# Designing a nanobody against a DUF2283 protein

The target is an archaeal DUF2283 domain-containing protein.

Target sequence: MEATVENVDKLDVAYDKQRDVLYISFGEPREADESKLTENDIVVRYRHGKVVGLTIISFSKRLPPEH

Starting nanobody, numbered sequentially rather than by an antibody scheme: QVKLEESGGGLVQAGGSLRLSCAASGSLSEILLMGWFRQAPGKEREFVADINWLGGNQYYADSVKGRFTIYRDNYKNTVYLQMNSLKPEDTAVYYCNAALLARAGGYWGQGTQVTVSS

Co-folded model of the target and the binder:
């Protein structure tokens, strides 16, 4: 998936441990006007056609298991 | 703000069925996931089932797969948990939870007691 992303050098990250959801905002958190769920259970949040954040469901299950 | 109200708990014999309801009100556009957790006395709260508000995908804990079904009523902003083939081990307070689309710190209901007698 390709999209225009700005402010990649300034990430705001929040993790909800109880729900295992990771929230990433590019730059200052801004309200989204559109959101799309990908096939991989990642929500892409948009404002005015630009990606402003990601919401990642089941984040811990995406990490490699320890050996 | 989102408010969650659970109902449908009660006492049932093993092998029986119950349906829990969770009605949501307030800022419903903020919701990403709605679902159920449960807590038995002296144990940690554990995940039971979720439904994705955007795509409608359902997720279940292994301990309830094939016995419990989560579904949404599009007209009432209500999520249901149909619990079949209940076991005494399912005895717990069941909590509705809403996780948010864009930020951490969702909302919890006050809980409803489910008691399964042998």
């Amino acid at each position: 998936m390709e999209a225009t992303v700005e402010n990649v050098d300034k990430l705001d990250v929040a993790y909800d441990k109880q729900r295992d959801v990771l929230y990433i905002s590019f730059g200052e958190p801004r309200e989204a006007d559109e959101s799309k769920l990908t096939e991989n259970d990642i929500v892409v949040r948009y404002r005015h056609g630009k990606v402003v954040g990601l919401t990642i469901i089941s984040f811990s299950k995406r990490l490699p298991p320890e050996h | 703000q989102v408010k969650l109200e659970e109902s449908g708990g009660g006492l049932v014999q093993a092998g029986g069925s119950l349906r829990l309801s969770c009605a949501a009100s307030g800022s419903l556009s903020e919701i990403l996931l709605m679902g159920w957790f449960r807590q038995a006395p002296g144990k940690e709260r554990e995940f039971v089932a979720d439904i994705n508000w955007l795509g409608g995908n359902q997720y279940y804990a292994d301990s309830v797969k094939g016995r419990f079904t989560i579904y949404r009523d599009n007209y009432k902003n209500t999520v249901y948990l149909q619990m079949n083939s209940l076991k005494p081990e399912d005895t717990a307070v069941y909590y509705c939870n809403a996780a948010l689309l864009a930020r951490a710190g969702g909302y919890w209901g006050q809980g409803t007691q489910v008691t399964v007698s042998s």

All structures and binding outcomes here come from predictions, not measurements.

## E30->Q and L33->F

Q: How does the starting design respond to these two CDR1 replacements?

A: Predicted binding is reduced. Binder Q30 reaches target E31, where E30 had no stable contact, and F33 covers target R19 and I57 as L33 did. However, binder Y59 loses its hydrogen bond to target D41, and binder N97 stops packing against target R19, which may outweigh the gains. The start remains the working design.

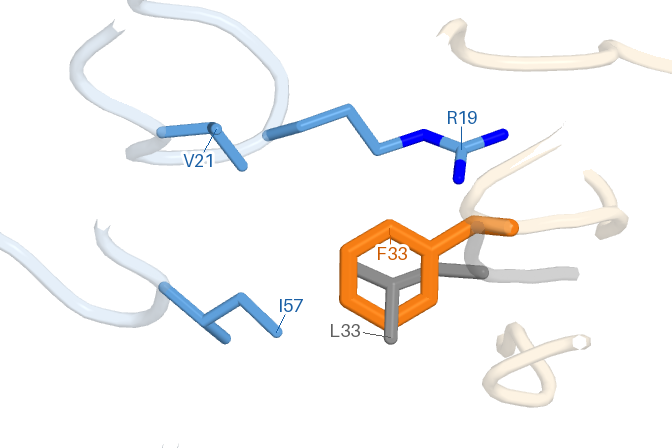
L33->F near target R19, V21 and I57, with the old side chain gray, the new one orange and target residues blue. Throughout, dashed lines are the polar contacts of just the one model drawn; the text goes by what most predictions agree on, which may be fewer bonds.

## N52->P and L100->I

Q: What follows from proline in CDR2 and isoleucine in CDR3?

A: The modelled interface deteriorates sharply, leaving no reliable binding arrangement. Binder N52 only grazed target L37 and I57, while the backbone of L100 hydrogen-bonded to target Y23. Proline and beta-branched isoleucine both restrict the backbone, so either might disturb its loop.

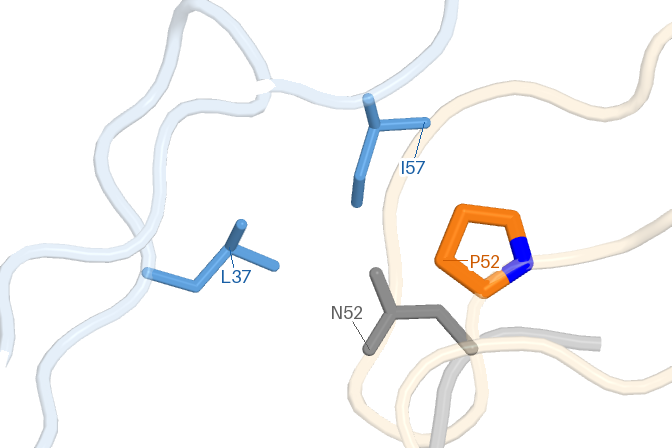
N52->P near target L37 and I57.

## N57->K, A102->Y and A104->I

Q: What do three larger side chains bring?

A: Predicted binding is essentially unchanged. Binder K57 turns a faint contact with target D41 into a salt bridge, Y102 extends from target R45 to P29, R30 and E31, and I104 shifts from target Y23 to Y15 and D16. Losses may offset this, notably the salt bridge between binder D50 and target R19. None of the replacements is kept.

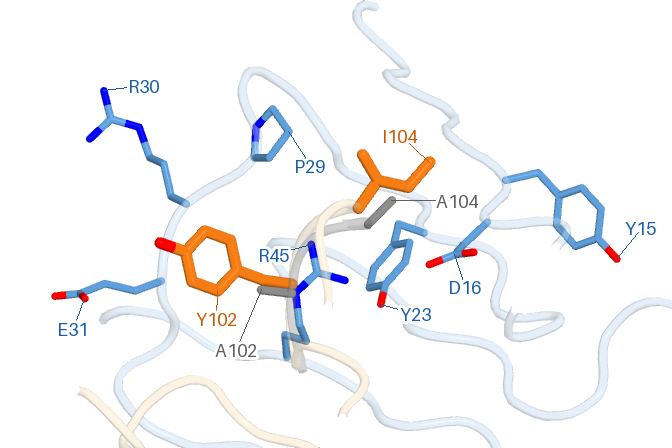
A102->Y and A104->I near target Y15, D16, Y23, P29, R30, E31 and R45.

## L32->Y and L100->F

Q: Can aromatic rings stand in for these leucines?

A: The candidate underperforms in silico. Binder Y32 lies against target V43 and T55 instead of I57, and F100 keeps the backbone bond to target Y23. Binder L33, L54 and L101 lose packing with target R19, L37 and S35 respectively, suggesting that the added bulk shifts the loops.

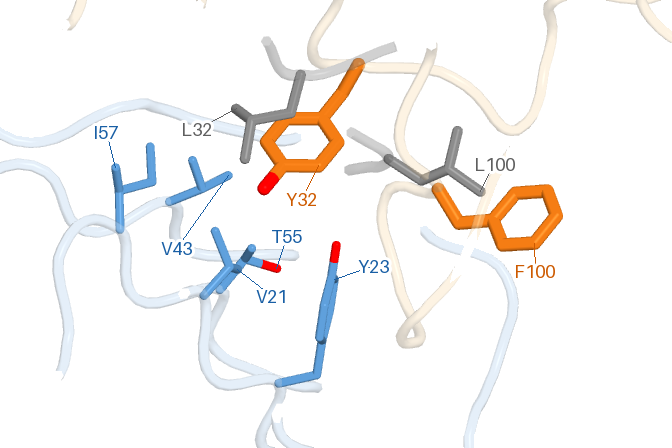
L32->Y and L100->F near target V21, Y23, V43, T55 and I57.

## L33->R and L54->P

Q: What happens with arginine in CDR1 and proline in CDR2?

A: Binding is far less likely, by the model, which cannot place the nanobody convincingly. Binder L33 rested on target R19 and I57, and L54 on target L37 and V43. Arginine may be repelled by target R19, while proline could reshape CDR2.

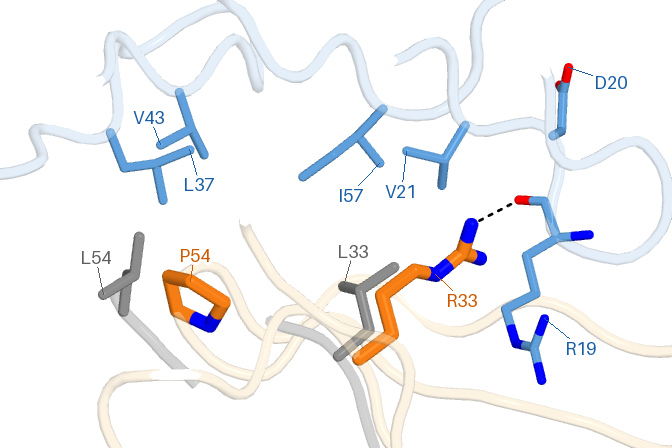
L33->R and L54->P near target R19, D20, V21, L37, V43 and I57.

## L32->Y and N52->L

Q: How does tyrosine at 32 fare alongside leucine at 52?

A: The pair is computed to be strongly unfavorable, and the complex becomes uncertain. Binder L32 contacted target I57, which N52 also brushed, so the new side chains might crowd the same area. Neither can be blamed alone.

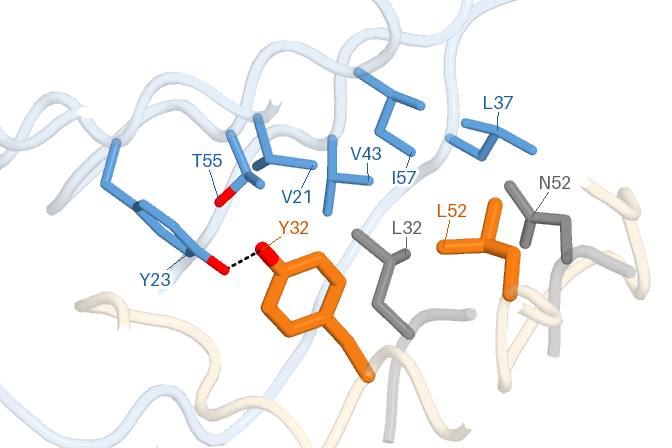
L32->Y and N52->L near target V21, Y23, L37, V43, T55 and I57.

## L54->R and N97->Y

Q: What comes of changing a CDR2 leucine and a CDR3 asparagine?

A: Predicted binding falls steeply, with no dependable docking. Arginine brings charge to where binder L54 met the hydrophobic target residues L37 and V43. Tyrosine removes the compact amide with which binder N97 hydrogen-bonded to target R19. Either could be costly.

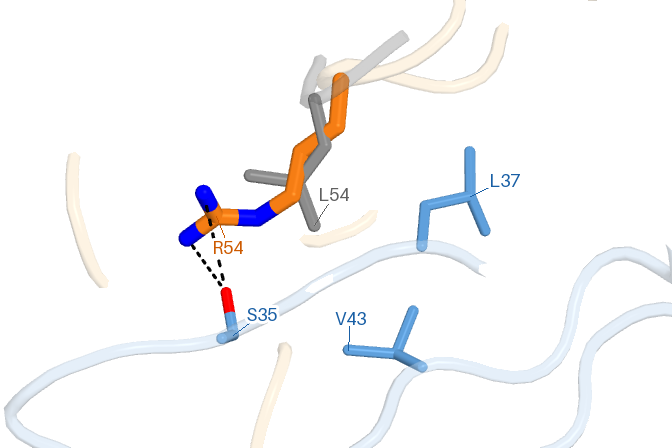
L54->R near target S35, L37 and V43.

## L33->P and A104->L

Q: How do proline in CDR1 and leucine in CDR3 perform?

A: They underperform badly in silico, yielding no trustworthy complex. Binder A104 sat against target Y23, and L33 against target R19 and I57. Proline may distort CDR1 and give up that packing, so this says little about leucine at 104. The working design is still the start.

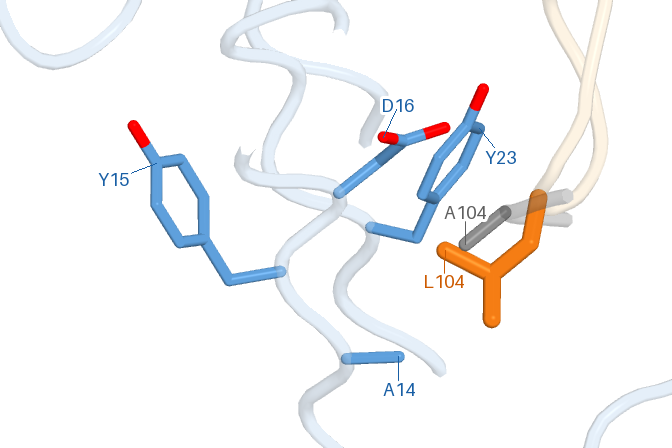
A104->L near target A14, Y15, D16 and Y23.

## E30->Q and A102->Y

Q: What happens when these two earlier replacements are paired?

A: The modelled interface improves. Binder Q30 contacts target E31 and hydrogen-bonds to the backbone of target A32, while Y102 adds target P29, R30 and E31 to alanine's contact with target R45. Removing a negative charge near target E31 and laying a broad ring along that loop plausibly work together. This candidate becomes the working design.

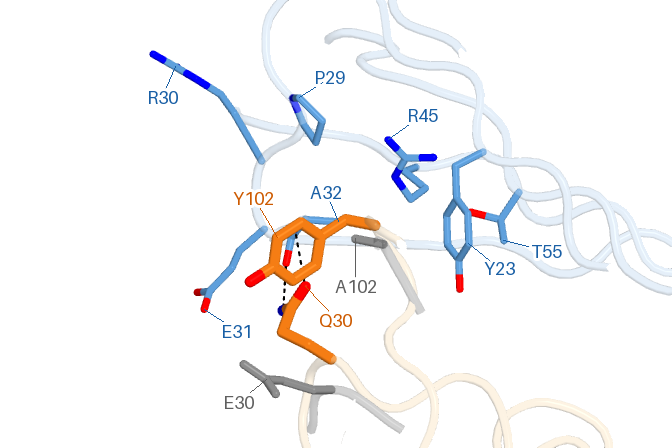
A102->Y and E30->Q near target Y23, P29, R30, E31, A32, R45 and T55.

## Y102->R and R103->L

Q: What is the effect of arginine at 102 with leucine beside it?

A: Predicted binding is greatly reduced. Binder R102 hydrogen-bonds to the backbone of target R30 but gives up target P29 and R45, and binder Q30 detaches from target E31 and A32. Binder L103 retains the backbone bond to target Y23. A flexible, charged chain may suit this arginine-flanked site less well than a ring.

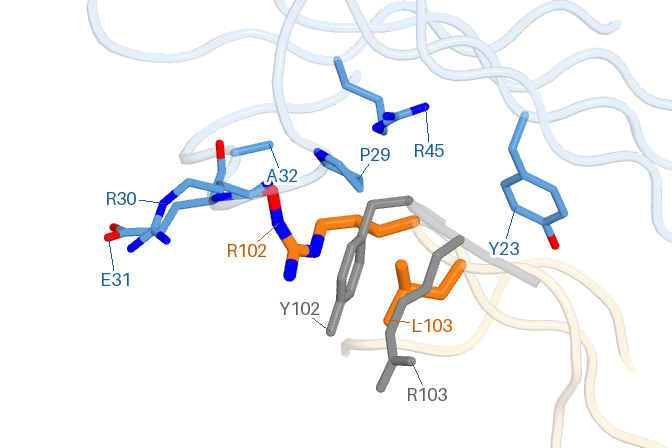
Y102->R and R103->L near target Y23, P29, R30, E31, A32 and R45.

## G35->N and Y102->F

Q: What if 35 gains a side chain and 102 loses its hydroxyl?

A: The modelled interface deteriorates markedly. Binder F102 keeps tyrosine's packing partners, and N35, like glycine, only skims target R19. Further off, binder Y59 loses both target D41 and I57. Crowding at 35 is one possibility, but the contacts do not identify the cause.

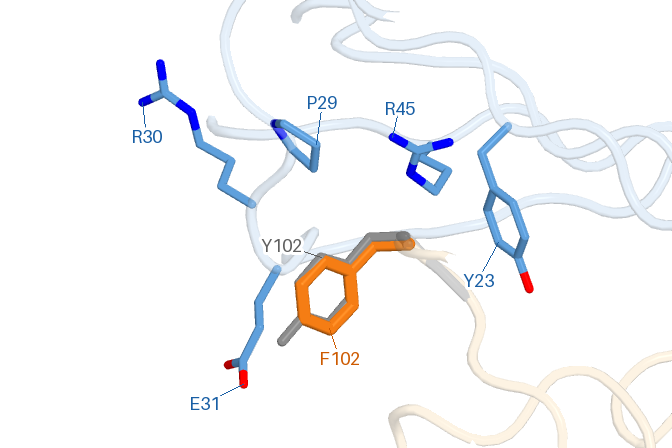
Y102->F near target Y23, P29, R30, E31 and R45.

## G55->S and A104->I

Q: How does serine in CDR2 combine with isoleucine in CDR3?

A: The candidate outperforms the working design in silico. Binder I104 keeps alanine's contact with target Y23 and adds A14, Y15 and D16, whereas S55 only brushes target L37 and D41. Broader packing may outweigh the lost contact of binder L54 with target L37 and the lost backbone bond from binder R103 to target Y23. Both replacements are carried forward.

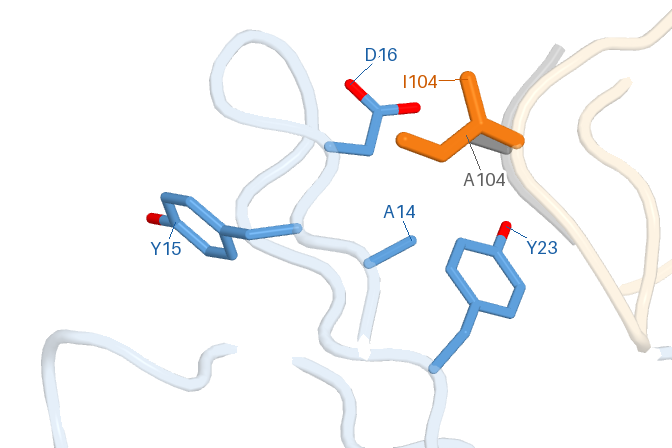
A104->I near target A14, Y15, D16 and Y23.

## M34->V, N52->T and N57->K

Q: What do two beta-branched residues and a lysine do?

A: Predicted binding stays about level. Binder K57 exchanges a hydrogen bond to target D41 for a salt bridge, while positions 34 and 52 remain marginal to the interface. Binder L54 slips off target V43, perhaps cancelling any gain. The working design stands.

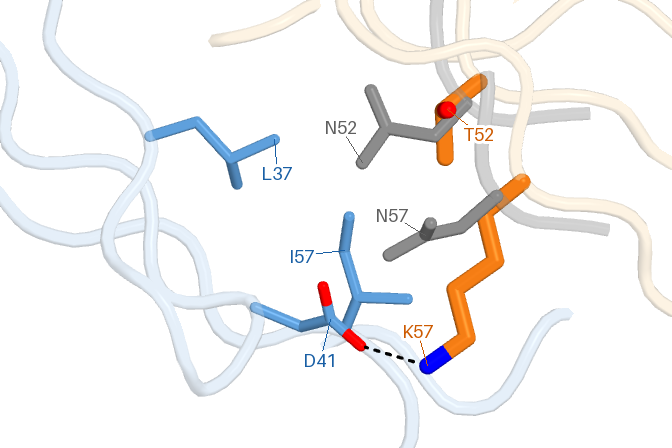
N57->K and N52->T near target L37, D41 and I57.

## M34->V, Q58->T and Y102->D

Q: How does aspartate at 102 fare with replacements in CDR1 and CDR2?

A: Binding is less likely, by the model. Binder D102 touches only target R45, and binder Q30 loses target E31 and A32. Positions 34 and 58 make little or no contact before or after, so the missing ring is the likeliest explanation.

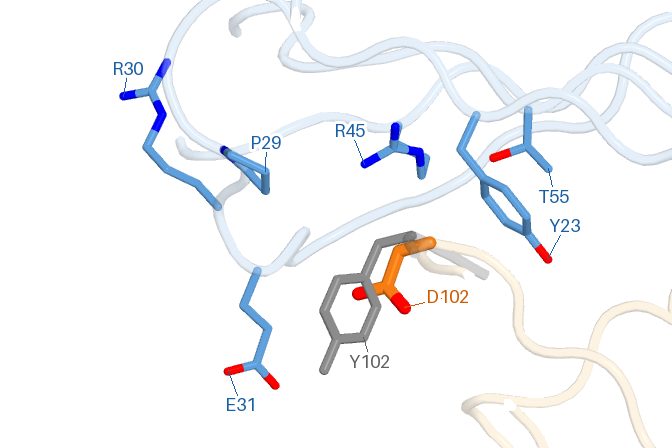
Y102->D near target Y23, P29, R30, E31, R45 and T55.

## L100->G and L101->Y

Q: What follows from shrinking one CDR3 leucine and enlarging the next?

A: The change is computed to be highly unfavorable. The backbone bonds to target Y23 and T55 survive, but binder Y101 trades target R45 for S35, and binder Q30 loses its bond to target A32. Glycine may loosen the loop, or tyrosine may displace its neighbors.

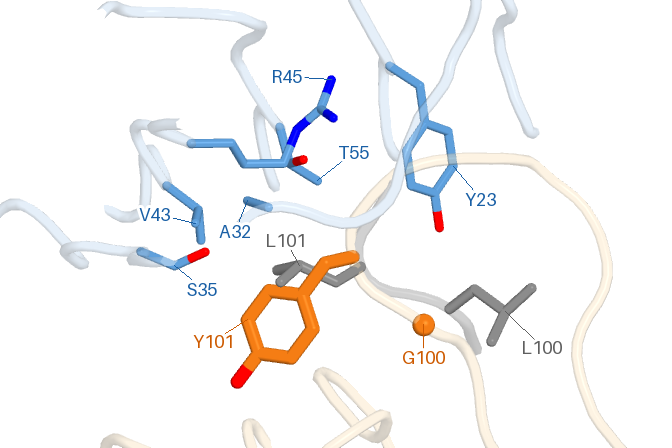
L101->Y and L100->G near target Y23, A32, S35, V43, R45 and T55.

## Q30->H and Y102->D

Q: What does histidine at 30 do together with aspartate at 102?

A: Predicted binding drops substantially. Binder H30 makes no lasting contact, where Q30 held target E31 and A32, and D102 again reaches only target R45. Releasing the target loop from P29 to A32 probably explains the decline.

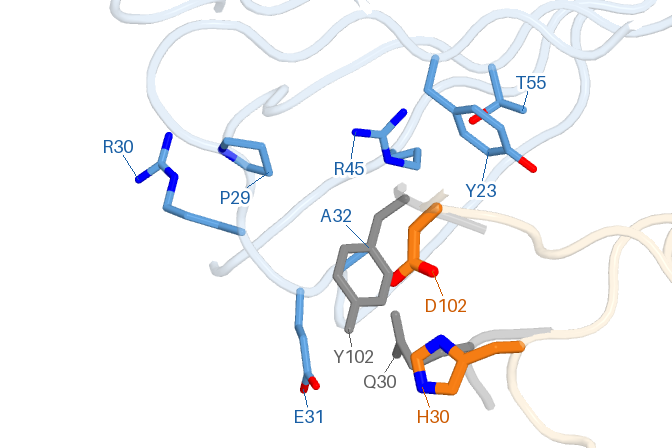
Y102->D and Q30->H near target Y23, P29, R30, E31, A32, R45 and T55.

## L33->F, N52->S and N57->K

Q: How do phenylalanine at 33 and lysine at 57 fare with serine at 52?

A: Predicted binding is improved, and all three are kept. Binder F33 spans target R19 and I57, where L33 now reached only R19. Binder K57 forms a salt bridge with target D41 in place of a hydrogen bond, while S52 withdraws from the interface. Binder Y59 loses its bond to target D41, as in the first candidate, but here lysine may compensate.

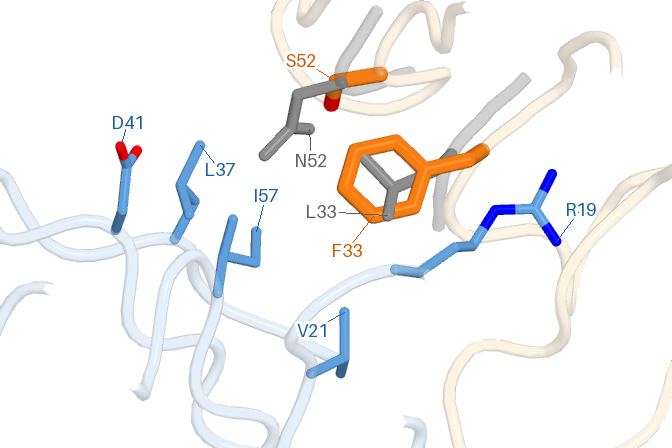
L33->F and N52->S near target R19, V21, L37, D41 and I57.

## The resulting design

The best design carries E30->Q, L33->F, N52->S, G55->S, N57->K, A102->Y and A104->I. It far outperforms the start in silico, with a confidently modelled interface.

Final sequence: QVKLEESGGGLVQAGGSLRLSCAASGSLSQILFMGWFRQAPGKEREFVADISWLSGKQYYADSVKGRFTIYRDNYKNTVYLQMNSLKPEDTAVYYCNAALLYRIGGYWGQGTQVTVSS

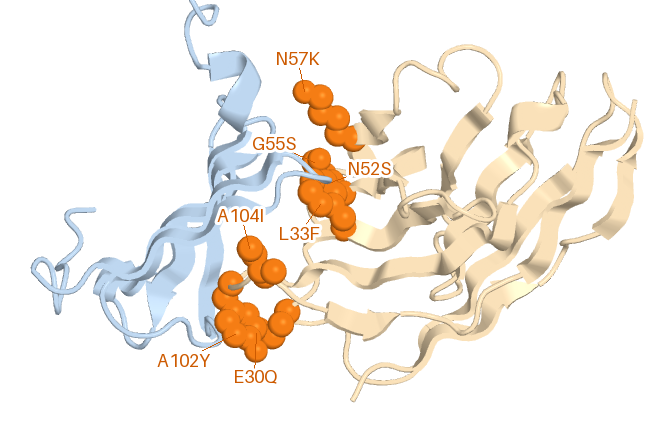
The final complex, with the target pale blue, the binder pale orange and side chains that differ from the start as orange spheres.

## What this target wants

The predictions favor surrounding target R19 with an acid at binder 50, an amide at 97 and nonpolar packing from binder F33, F37 and A99. In CDR3, they favor leucines at 100 and 101, whose backbones bond to target Y23 and T55, and isoleucine at 104 against target A14, Y15, D16 and Y23.

The target loop from P29 to A32 appears best served by binder Q30 and Y102 together. Binder leucines at 32 and 54 cover target V21 and V43, and lysine at 57 complements target D41, though lysine gave a predicted gain only alongside F33 and S52.

The predictions disfavor candidates with proline at binder 33, 52 or 54, arginine at 33 or 54, tyrosine at 32, or a charged residue at 102. Every replacement was tested in company, so these preferences apply most safely to the combinations tried.